Computed swaps at an antibody interface with a bacterial NIPSNAP domain-containing protein

The target was a NIPSNAP domain-containing protein from Bacteria, and the binder was an antibody Fv with a heavy chain (HC) and a light chain (LC). The site poses a mixed chemical problem. Nonpolar strand residues F8, F87, V88 and A89 lie among the acids D9, D84 and E90, while a neighboring helix offers W63, I67 and the basic R71. A binder must cover the greasy strands without stranding the charges around them. All structures and outcomes here are computed, not measured: each swap was judged by how a structure prediction model rated the resulting interface. Residues are numbered sequentially along each chain.

Target sequence: MITVVRTFDVQHGKLQEAIAWATKMAAYQKETGSPSQPSVVRNINGAIDQLYYVVNWESLAIWEEWIKKGRQDPQLQQLLAERDTVFVAETVNLYETVG

Starting design: VH: EVQLVESGGVLVKPGGSLKLSCAASGFKFDLFNMSWVRQTPEKRLEWVATISSDGGRTYYTDDVKGRFTVSRDNARNNLFLQMSHLRSEDTGIYYCSRTSFSQGFSFWGRGTTLTVSS VL: DIQMTQSPTSLSVSVGETVTITCRISENIDDYLAWYQQKEGKSPQLLVYAADFLGDGVPSRFSGSGSGTQYSLKINSLQSEDFGNYYCQHYVSIPWTFGGGTKVEIK

Computed backbone of the complex, before any changes:
């Protein structure tokens, strides 16, 4: 199992817009048959202007196939373009389940 | 027409300080993240620093942390890079870039040349 | 840091030839990959973003492809104005890094 964690640094004063975007993104993944439910969480201690988007995938290959399909979907591309006014930076980490 | 014009690059001795400027026009500057990218004499490109559209977040490549400070003046459409403790390895052409989360370094200025030499 | 290896480091080609430049990356970059062109004496310019989208005003003889850890830039029927340096760059995670560059020069 691969867990993909996207950590977003949110533009100052844009946290509500960031949560709204992540909610739309999670709904898109649910509607398009993502194999697992996304989790949208924010940091409430420490870096409070960070938003985490967490998805579990059965394998790296399944994640890569979902990305390929999404590249051909204008709805996803429009959602991804909305990030430019809400976020400053993203860090993507891939974790393998070991226990 | 988007324009980015860097200035302030000169010859500086090691250990010196210098402030680079970038004047922006032709777009709504306060809606975009901005970056500094440098090109070494060997023609390699290196990301240096990024600042969020409102100036609230800054990011630096590791070897400039503690020495360089990126800042912006949104009222005057200016981006700055304050540099201190300059080293010969900092020599290069410094580009100002409009930075897009979706497109990377979407637009580049003309560059200003910094030489750090005895 | 994400390592980016461009190949070849240089090419000698004639006008009208087709050129392919490859970028291999140490990690999956989620197609957050750009290609830049730098002509002699000029600043870099965006050619391709998100692996295969052309930047504004970029001629259709340029195309990007690839996924995961390997991407390519193709120049079909190279023109005289296409000589210069080409760089790949990822923007998936800070720090953002560039490939070492590919010099495309006249044969």
């Amino acid at each position: 199992m691969i867990t993909v964690v996207r950590t977003f640094d949110v533009q100052h004063g844009k946290l509500q817009e960031a949560i709204a975007w992540a909610t739309k993104m999670a709904a898109y993944q649910k509607e398009t048959g993502s194999p697992s439910q996304p989790s949208v969480v924010r940091n409430i201690n420490g870096a409070i202007d960070q938003l985490y988007y967490v998805v579990n995938w059965e394998s790296l290959a399944i994640w890569e196939e979902w990305i390929k399909k999404g590249r051909q979907d204008p709805q996803l591309q429009q959602l991804l373009a909305e990030r430019d006014t809400v976020f400053v930076a993203e860090t993507v980490n891939l974790y393998e389940t070991v226990g | 027409e988007v324009q980015l014009v860097e200035s302030g690059g000169v010859l500086v001795k090691p250990g010196g300080s210098l402030k680079l400027s970038c004047a922006a026009s032709g777009f709504k500057f306060d809606l975009f993240n901005m970056s500094w990218v440098r090109q070494t004499p060997e023609k390699r490109l290196e990301w240096v620093a990024t600042i969020s559209s409102d100036g609230g977040r800054t990011y630096y490549t590791d070897d400039v942390k503690g020495r360089f400070t990126v800042s912006r003046d949104n009222a005057r459409n200016n981006l700055f890079l304050q540099m201190s403790h300059l080293r010969s390895e900092d020599t290069g052409i410094y580009y100002c870039s409009r930075t897009s989360f979706s497109q990377g370094f979407s637009f580049w200025g003309r560059g200003t040349t910094l030489t750090v030499s005895s | 840091d994400i390592q980016m290896t461009q190949s070849p480091t240089s090419l000698s080609v004639s006008v009208g030839e087709t050129v392919t430049i490859t970028c291999r990356i140490s990690e999956n970059i989620d197609d957050y990959l750009a290609w830049y062109q730098q002509k002699e004496g000029k600043s870099p310019q965006l050619l391709v973003y998100a692996a295969d989208f052309l930047g504004d005003g970029v001629p259709s003889r340029f195309s990007g492809s690839g996924s995961g850890t390997q991407y390519s830039l193709k120049i079909n029927s190279l023109q005289s104005e296409d000589f210069g340096n080409y760089y790949c760059q990822h923007y998936v995670s800070i720090p953002w890094t560039f490939g070492g560059g590919t010099k495309v020069e006249i044969k």

In the starting design, HC lay over the strands and D84, with HC F101 spread across F8, F87, V88 and A89. LC reached the helix, where its D31 and D52 both formed salt bridges with target R71, and followed the strand from T91 to V92. This design was the first parent.

The first variant carried LC S93N, in CDR-L3. The serine had rested on target T91 and hydrogen-bonded to the backbone of target V92. The swap was strongly favored by the calculation, and N93 entered the parent. Asparagine kept both contacts, so these do not explain the gain. Nearby, LC Y32 now also lay against target E90; the larger polar side chain may simply have filled the site better.

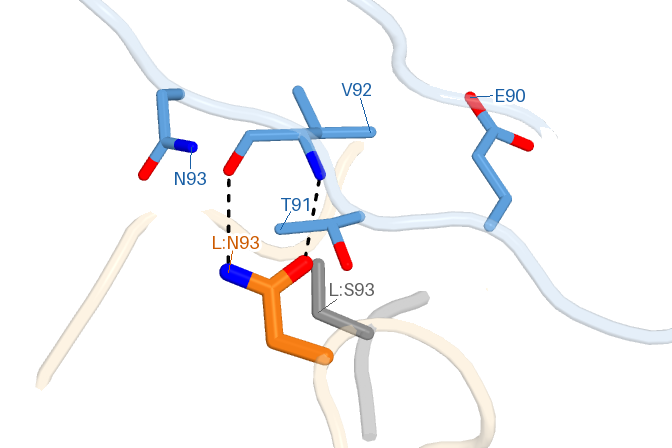
Close-up of LC S93N, with the old side chain in gray, the new one in orange and target residues E90, T91, V92 and N93 in blue. Throughout, dashed lines are the polar contacts of just the one model drawn; some don't hold up in repeat predictions, and the text doesn't count them.

Next came LC D31Y, in CDR-L1, where the aspartate had paired with target R71. The calculation favored this variant, and it became the parent. The salt bridge was gone, but Y31 now lay against I67 and R71 on the target helix. LC D52 still paired with R71, so the second acid was probably dispensable, and a side chain able to cover I67 may have served better.

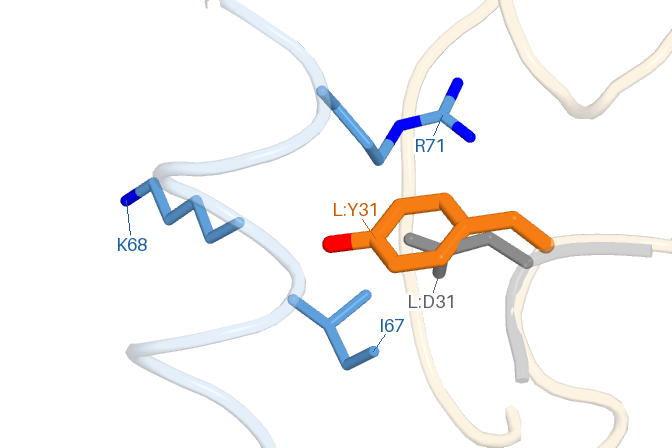
Close-up of LC D31Y, showing target residues I67, K68 and R71.

Three HC swaps were then combined: S53L and R57Q in CDR-H2, and F101L in CDR-H3. S53 had hydrogen-bonded to target Q11. R57 had formed a salt bridge with D9, touched V88, and hydrogen-bonded to the backbone of V10 and D49. F101 had covered a broad patch from F8 to E90, its backbone bonded to D84. Together the swaps were favored, and all three were carried forward. L53 now touched Q11 and T85, Q57 hydrogen-bonded to D49 and to the backbone of V10 and H12, and L101 kept F8, F87, V88, A89 and the D84 bond. Leucine probably suited position 101 because it is still nonpolar, but the gain cannot be divided among the three.

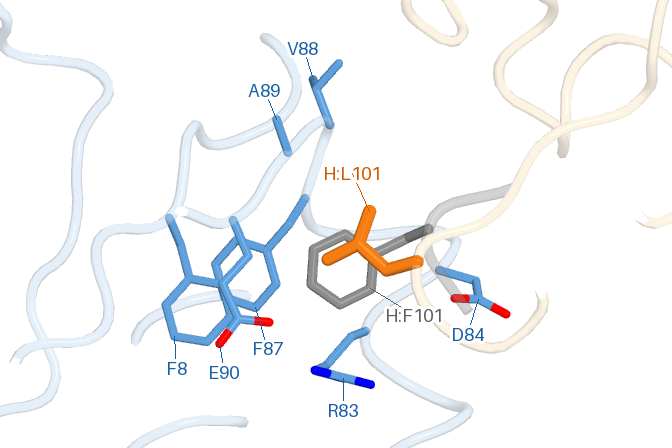
Close-up of HC F101L, showing target residues F8, R83, D84, F87, V88, A89 and E90.

LC Y31V returned to the CDR-L1 position, where tyrosine touched target I67 and R71. The calculation neither favored nor disfavored it, and the parent stayed. V31 kept only R71. The aromatic ring therefore seemed unnecessary, perhaps because a smaller nonpolar side chain can also sit beside the helix.

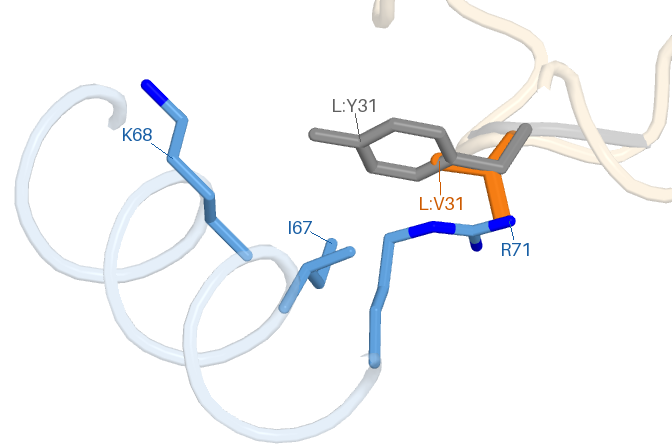
Close-up of LC Y31V, showing target residues I67, K68 and R71.

Another triple variant joined HC L101D, LC N28D and LC Y31I. In the parent, L101 covered the nonpolar strand residues, N28 rested on target W63 and L94, and Y31 touched I67 and R71. This combination was strongly disfavored, and the parent was kept. The model no longer settled on a dependable complex, so no new contacts can be read. An acid at HC 101 would face nonpolar residues and the like-charged D84, a plausible cause, although the three swaps were not separated.

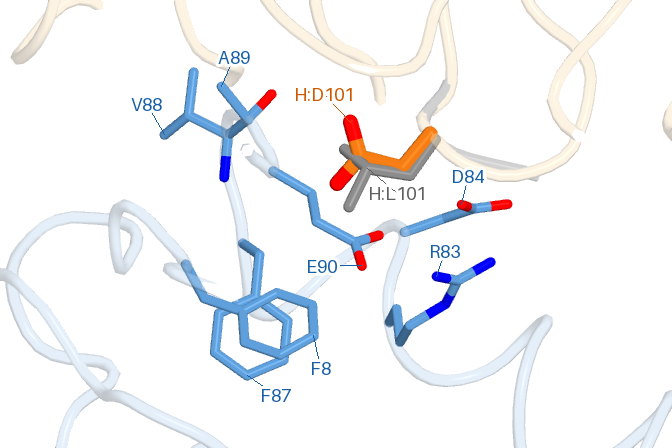
Close-up of HC L101D, with the variant laid onto the earlier design's pose, showing target residues F8, R83, D84, F87, V88, A89 and E90.

HC Y59N, LC N28P and LC V92L were tried together. Y59, in CDR-H2, had hydrogen-bonded to target D9 and lain against V88; N28 touched W63 and L94; LC V92, in CDR-L3, met target V92. The calculation strongly disfavored the set, and the parent was unchanged. N59 had lost the D9 bond and nearly all of V88, and P28 had only a marginal contact with L94, whereas L92 gained E90. Lost contact at 59 and 28 may account for the result, but their shares are unknown.

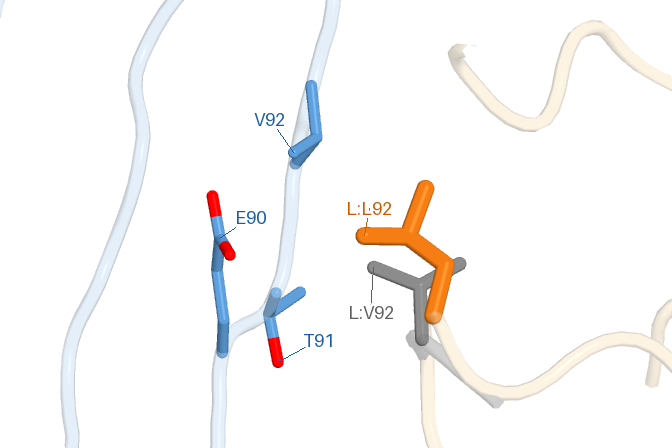
Close-up of LC V92L, showing target residues E90, T91 and V92.

LC N93K tested the CDR-L3 position again, where asparagine touched target T91 and bonded to the backbone of V92. The outcome was level with the parent, which was retained. K93 still lay against T91 and exchanged the V92 bond for one to target N93. The site appeared to accept a longer polar side chain, even a charged one.

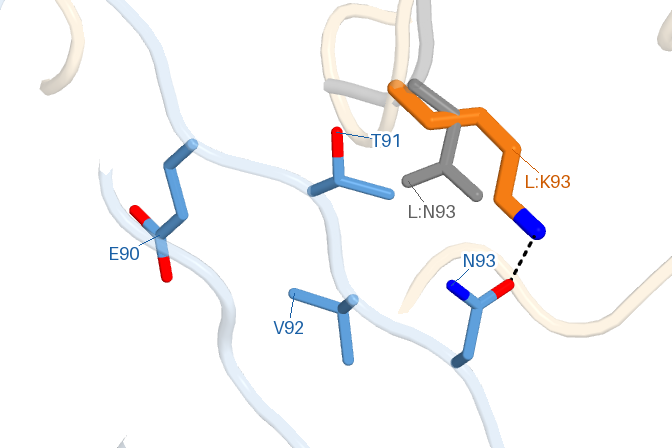
Close-up of LC N93K, showing target residues E90, T91, V92 and N93.

The following variant combined HC S52Y, HC S102Y and LC D52W. S52 had touched target V88, S102 had hydrogen-bonded to D84 through both backbone and side chain, and LC D52 had held R71 in a salt bridge. The calculation strongly disfavored the trio, leaving the parent in place. The predicted complex was again unreliable. Two small residues had become bulky and an acid facing R71 had lost its charge; either change could have contributed.

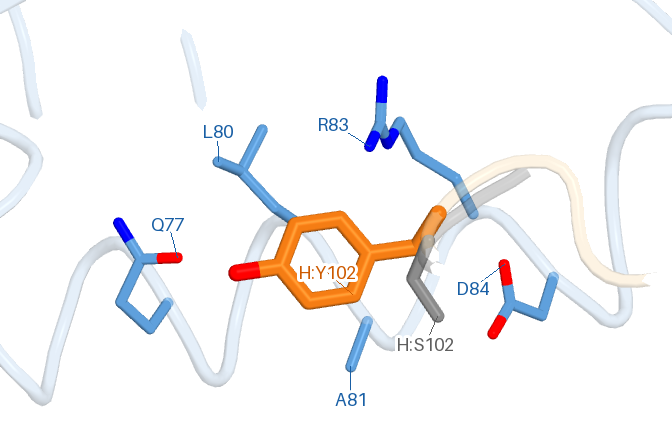
Close-up of HC S102Y, with the variant laid onto the earlier design's pose, showing target residues Q77, L80, A81, R83 and D84.

LC V92S replaced the valine that lay against target V92. The swap made no real difference in the calculation, and the parent stood. S92 had only a marginal contact with E90. That nonpolar contact therefore seemed to contribute little to predicted binding.

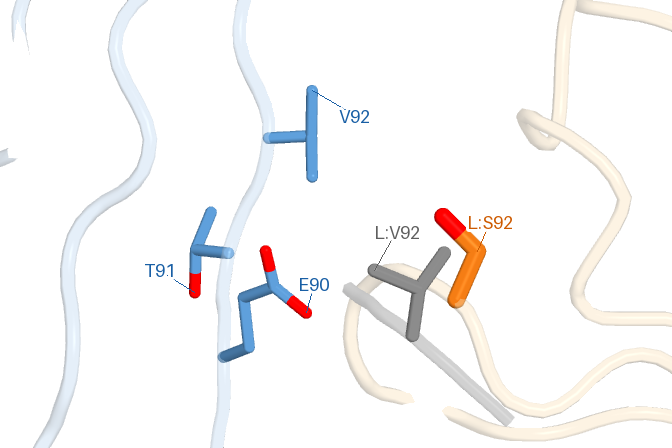
Close-up of LC V92S, showing target residues E90, T91 and V92.

HC Q57R, HC L101F and LC N93S came as a group, restoring the starting residue at each position. Q57 had bonded to D49 and the backbone of V10 and H12, L101 had covered the nonpolar strands, and N93 had touched T91 and V92. The group was strongly disfavored, and the parent held. R57 regained its salt bridge with D9, and F101 its wider footprint, so the contacts do not explain the loss. The return to serine at LC 93 fits the earlier gain from the opposite swap, but the other two cannot be excluded.

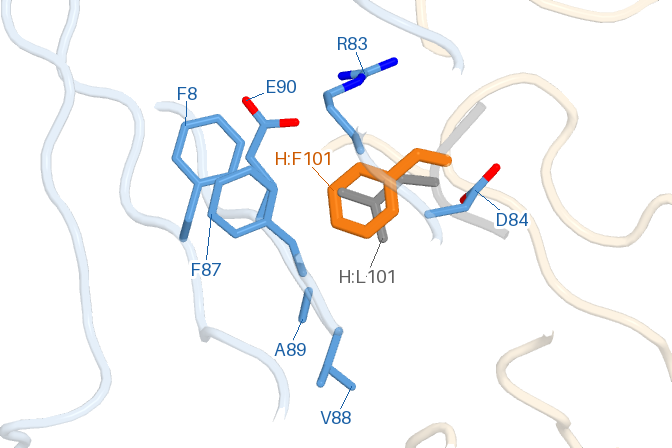
Close-up of HC L101F, showing target residues F8, R83, D84, F87, V88, A89 and E90.

LC Y31P again replaced the tyrosine beside target I67 and R71. By the calculation it was about equal to the parent, which did not change. P31 touched I67 alone, and neighboring LC D30 lost its salt bridge with R6 and its contact with W63. Like valine, proline is nonpolar, which may be enough here.

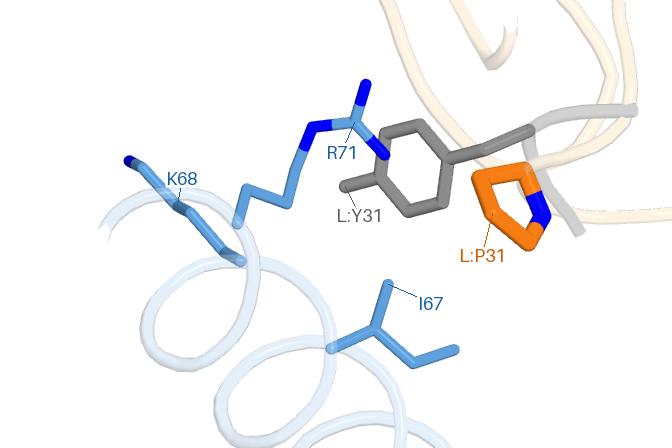
Close-up of LC Y31P, showing target residues I67, K68 and R71.

HC S100R, in CDR-H3, replaced a serine resting on target D84. The calculation showed no clear preference, so the parent remained. R100 formed a salt bridge with D84, as opposite charges would suggest, but HC L101 lost its contacts with F8 and V88, which may have offset it.

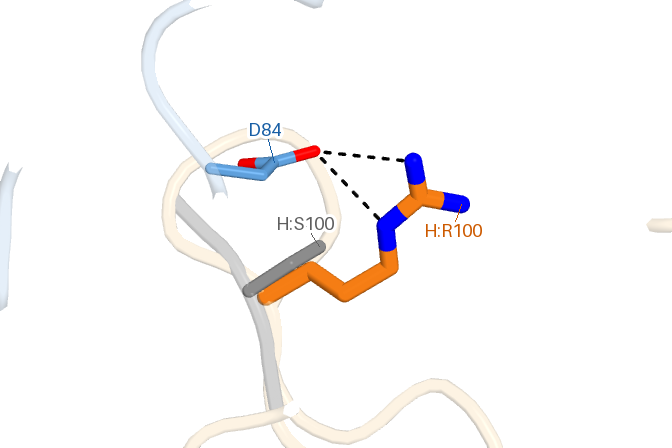
Close-up of HC S100R, showing target residue D84.

HC G56I altered a CDR-H2 glycine that made only slight contact with target H12. It was neither favored nor disfavored, and the parent was kept. I56 lay more fully against H12, but this added nonpolar contact brought no predicted benefit.

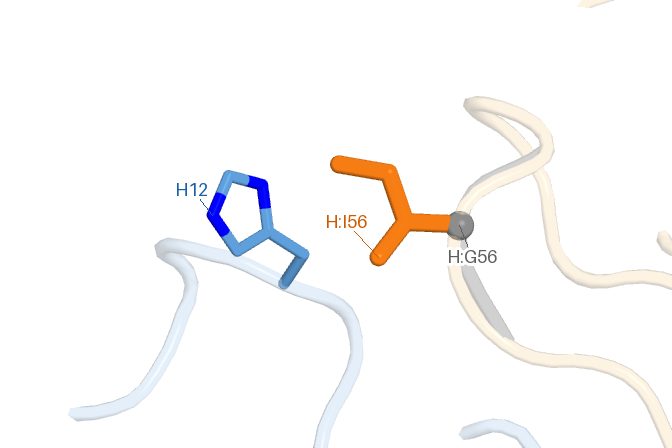
Close-up of HC G56I, showing target residue H12.

HC L31K changed a CDR-H1 residue at the rim, only marginally near target D84 and T85. The calculation rated it level with the parent, which stayed as it was. K31 was no closer to either residue, so its charge probably had little to act on.

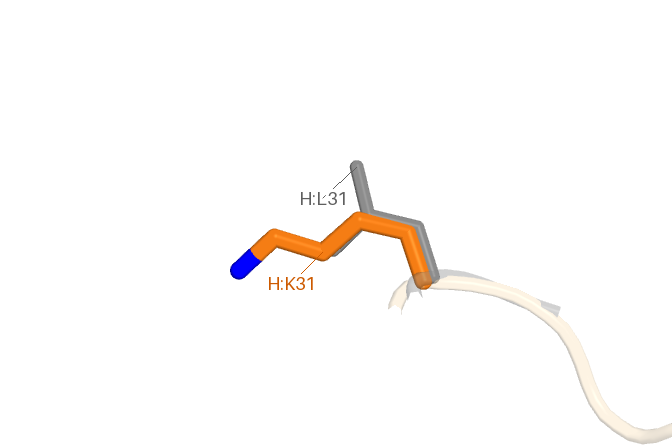
Close-up of HC L31K, with no target residue close enough to be drawn.

HC L53F, HC Y59M and HC S100N were made together. L53 had touched target Q11 and T85, Y59 had bonded to D9 and lain against V88, and S100 had rested on D84. The calculation disfavored this variant, and the parent was not replaced. F53 and N100 kept their predecessors' contacts, while M59 lost the D9 bond and touched A89 instead. Methionine's lack of a hydroxyl is a likely contributor, though the swaps were not tested apart.

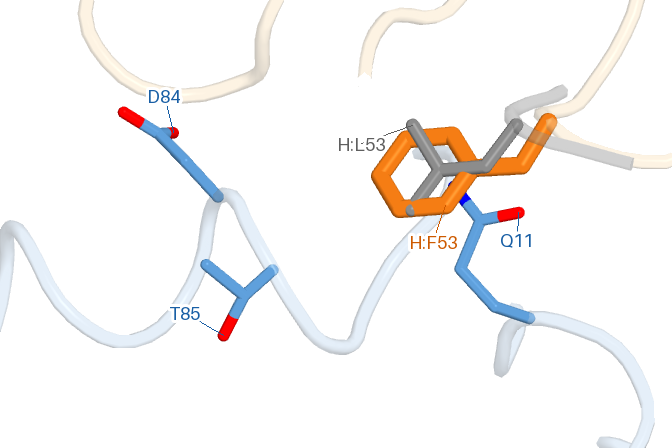
Close-up of HC L53F, showing target residues Q11, D84 and T85.

The best design overall was thus the parent set by the HC triple swap. It differed from the start by HC S53L, R57Q and F101L and LC D31Y and S93N, and was strongly favored over it by the calculation.

Final design: VH: EVQLVESGGVLVKPGGSLKLSCAASGFKFDLFNMSWVRQTPEKRLEWVATISLDGGQTYYTDDVKGRFTVSRDNARNNLFLQMSHLRSEDTGIYYCSRTSLSQGFSFWGRGTTLTVSS VL: DIQMTQSPTSLSVSVGETVTITCRISENIDYYLAWYQQKEGKSPQLLVYAADFLGDGVPSRFSGSGSGTQYSLKINSLQSEDFGNYYCQHYVNIPWTFGGGTKVEIK

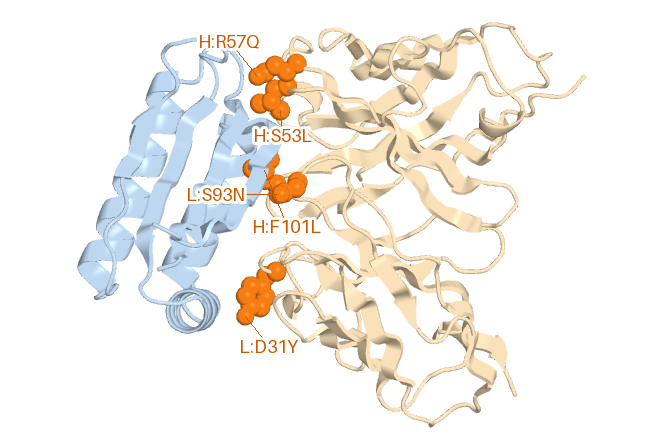
The whole final complex, target in pale blue and binder in pale orange, with the side chains that differ from the start as orange spheres.

Taken together, the predictions favor a binder that covers the target's F8, F87, V88 and A89 with a nonpolar side chain at HC 101. Leucine belonged to the best design; phenylalanine also fitted the patch, but its standing against leucine was never isolated. An acid there is best avoided, since the one variant that had it lost its predicted complex. HC 59 appears to want tyrosine, which can both bond to D9 and touch V88: both variants without it were disfavored, though always alongside other swaps.

On the light chain, the clearest single preference was at position 93, where asparagine was favored over serine and lysine did as well as asparagine. Position 31 favored tyrosine over aspartate, and valine or proline served equally, so a nonpolar surface toward I67 and R71 seems to matter more than a ring. Keeping the acid at LC 52 for R71, and small serines at HC 52 and 102, is the cautious choice, because replacing all three together was strongly disfavored. Asparagine at LC 28 also merits keeping, with the same doubt. LC 92 tolerated serine, and HC 31, 56 and 100 each accepted a very different residue without predicted gain. Extra contact or charge at such places is no assurance of a better design.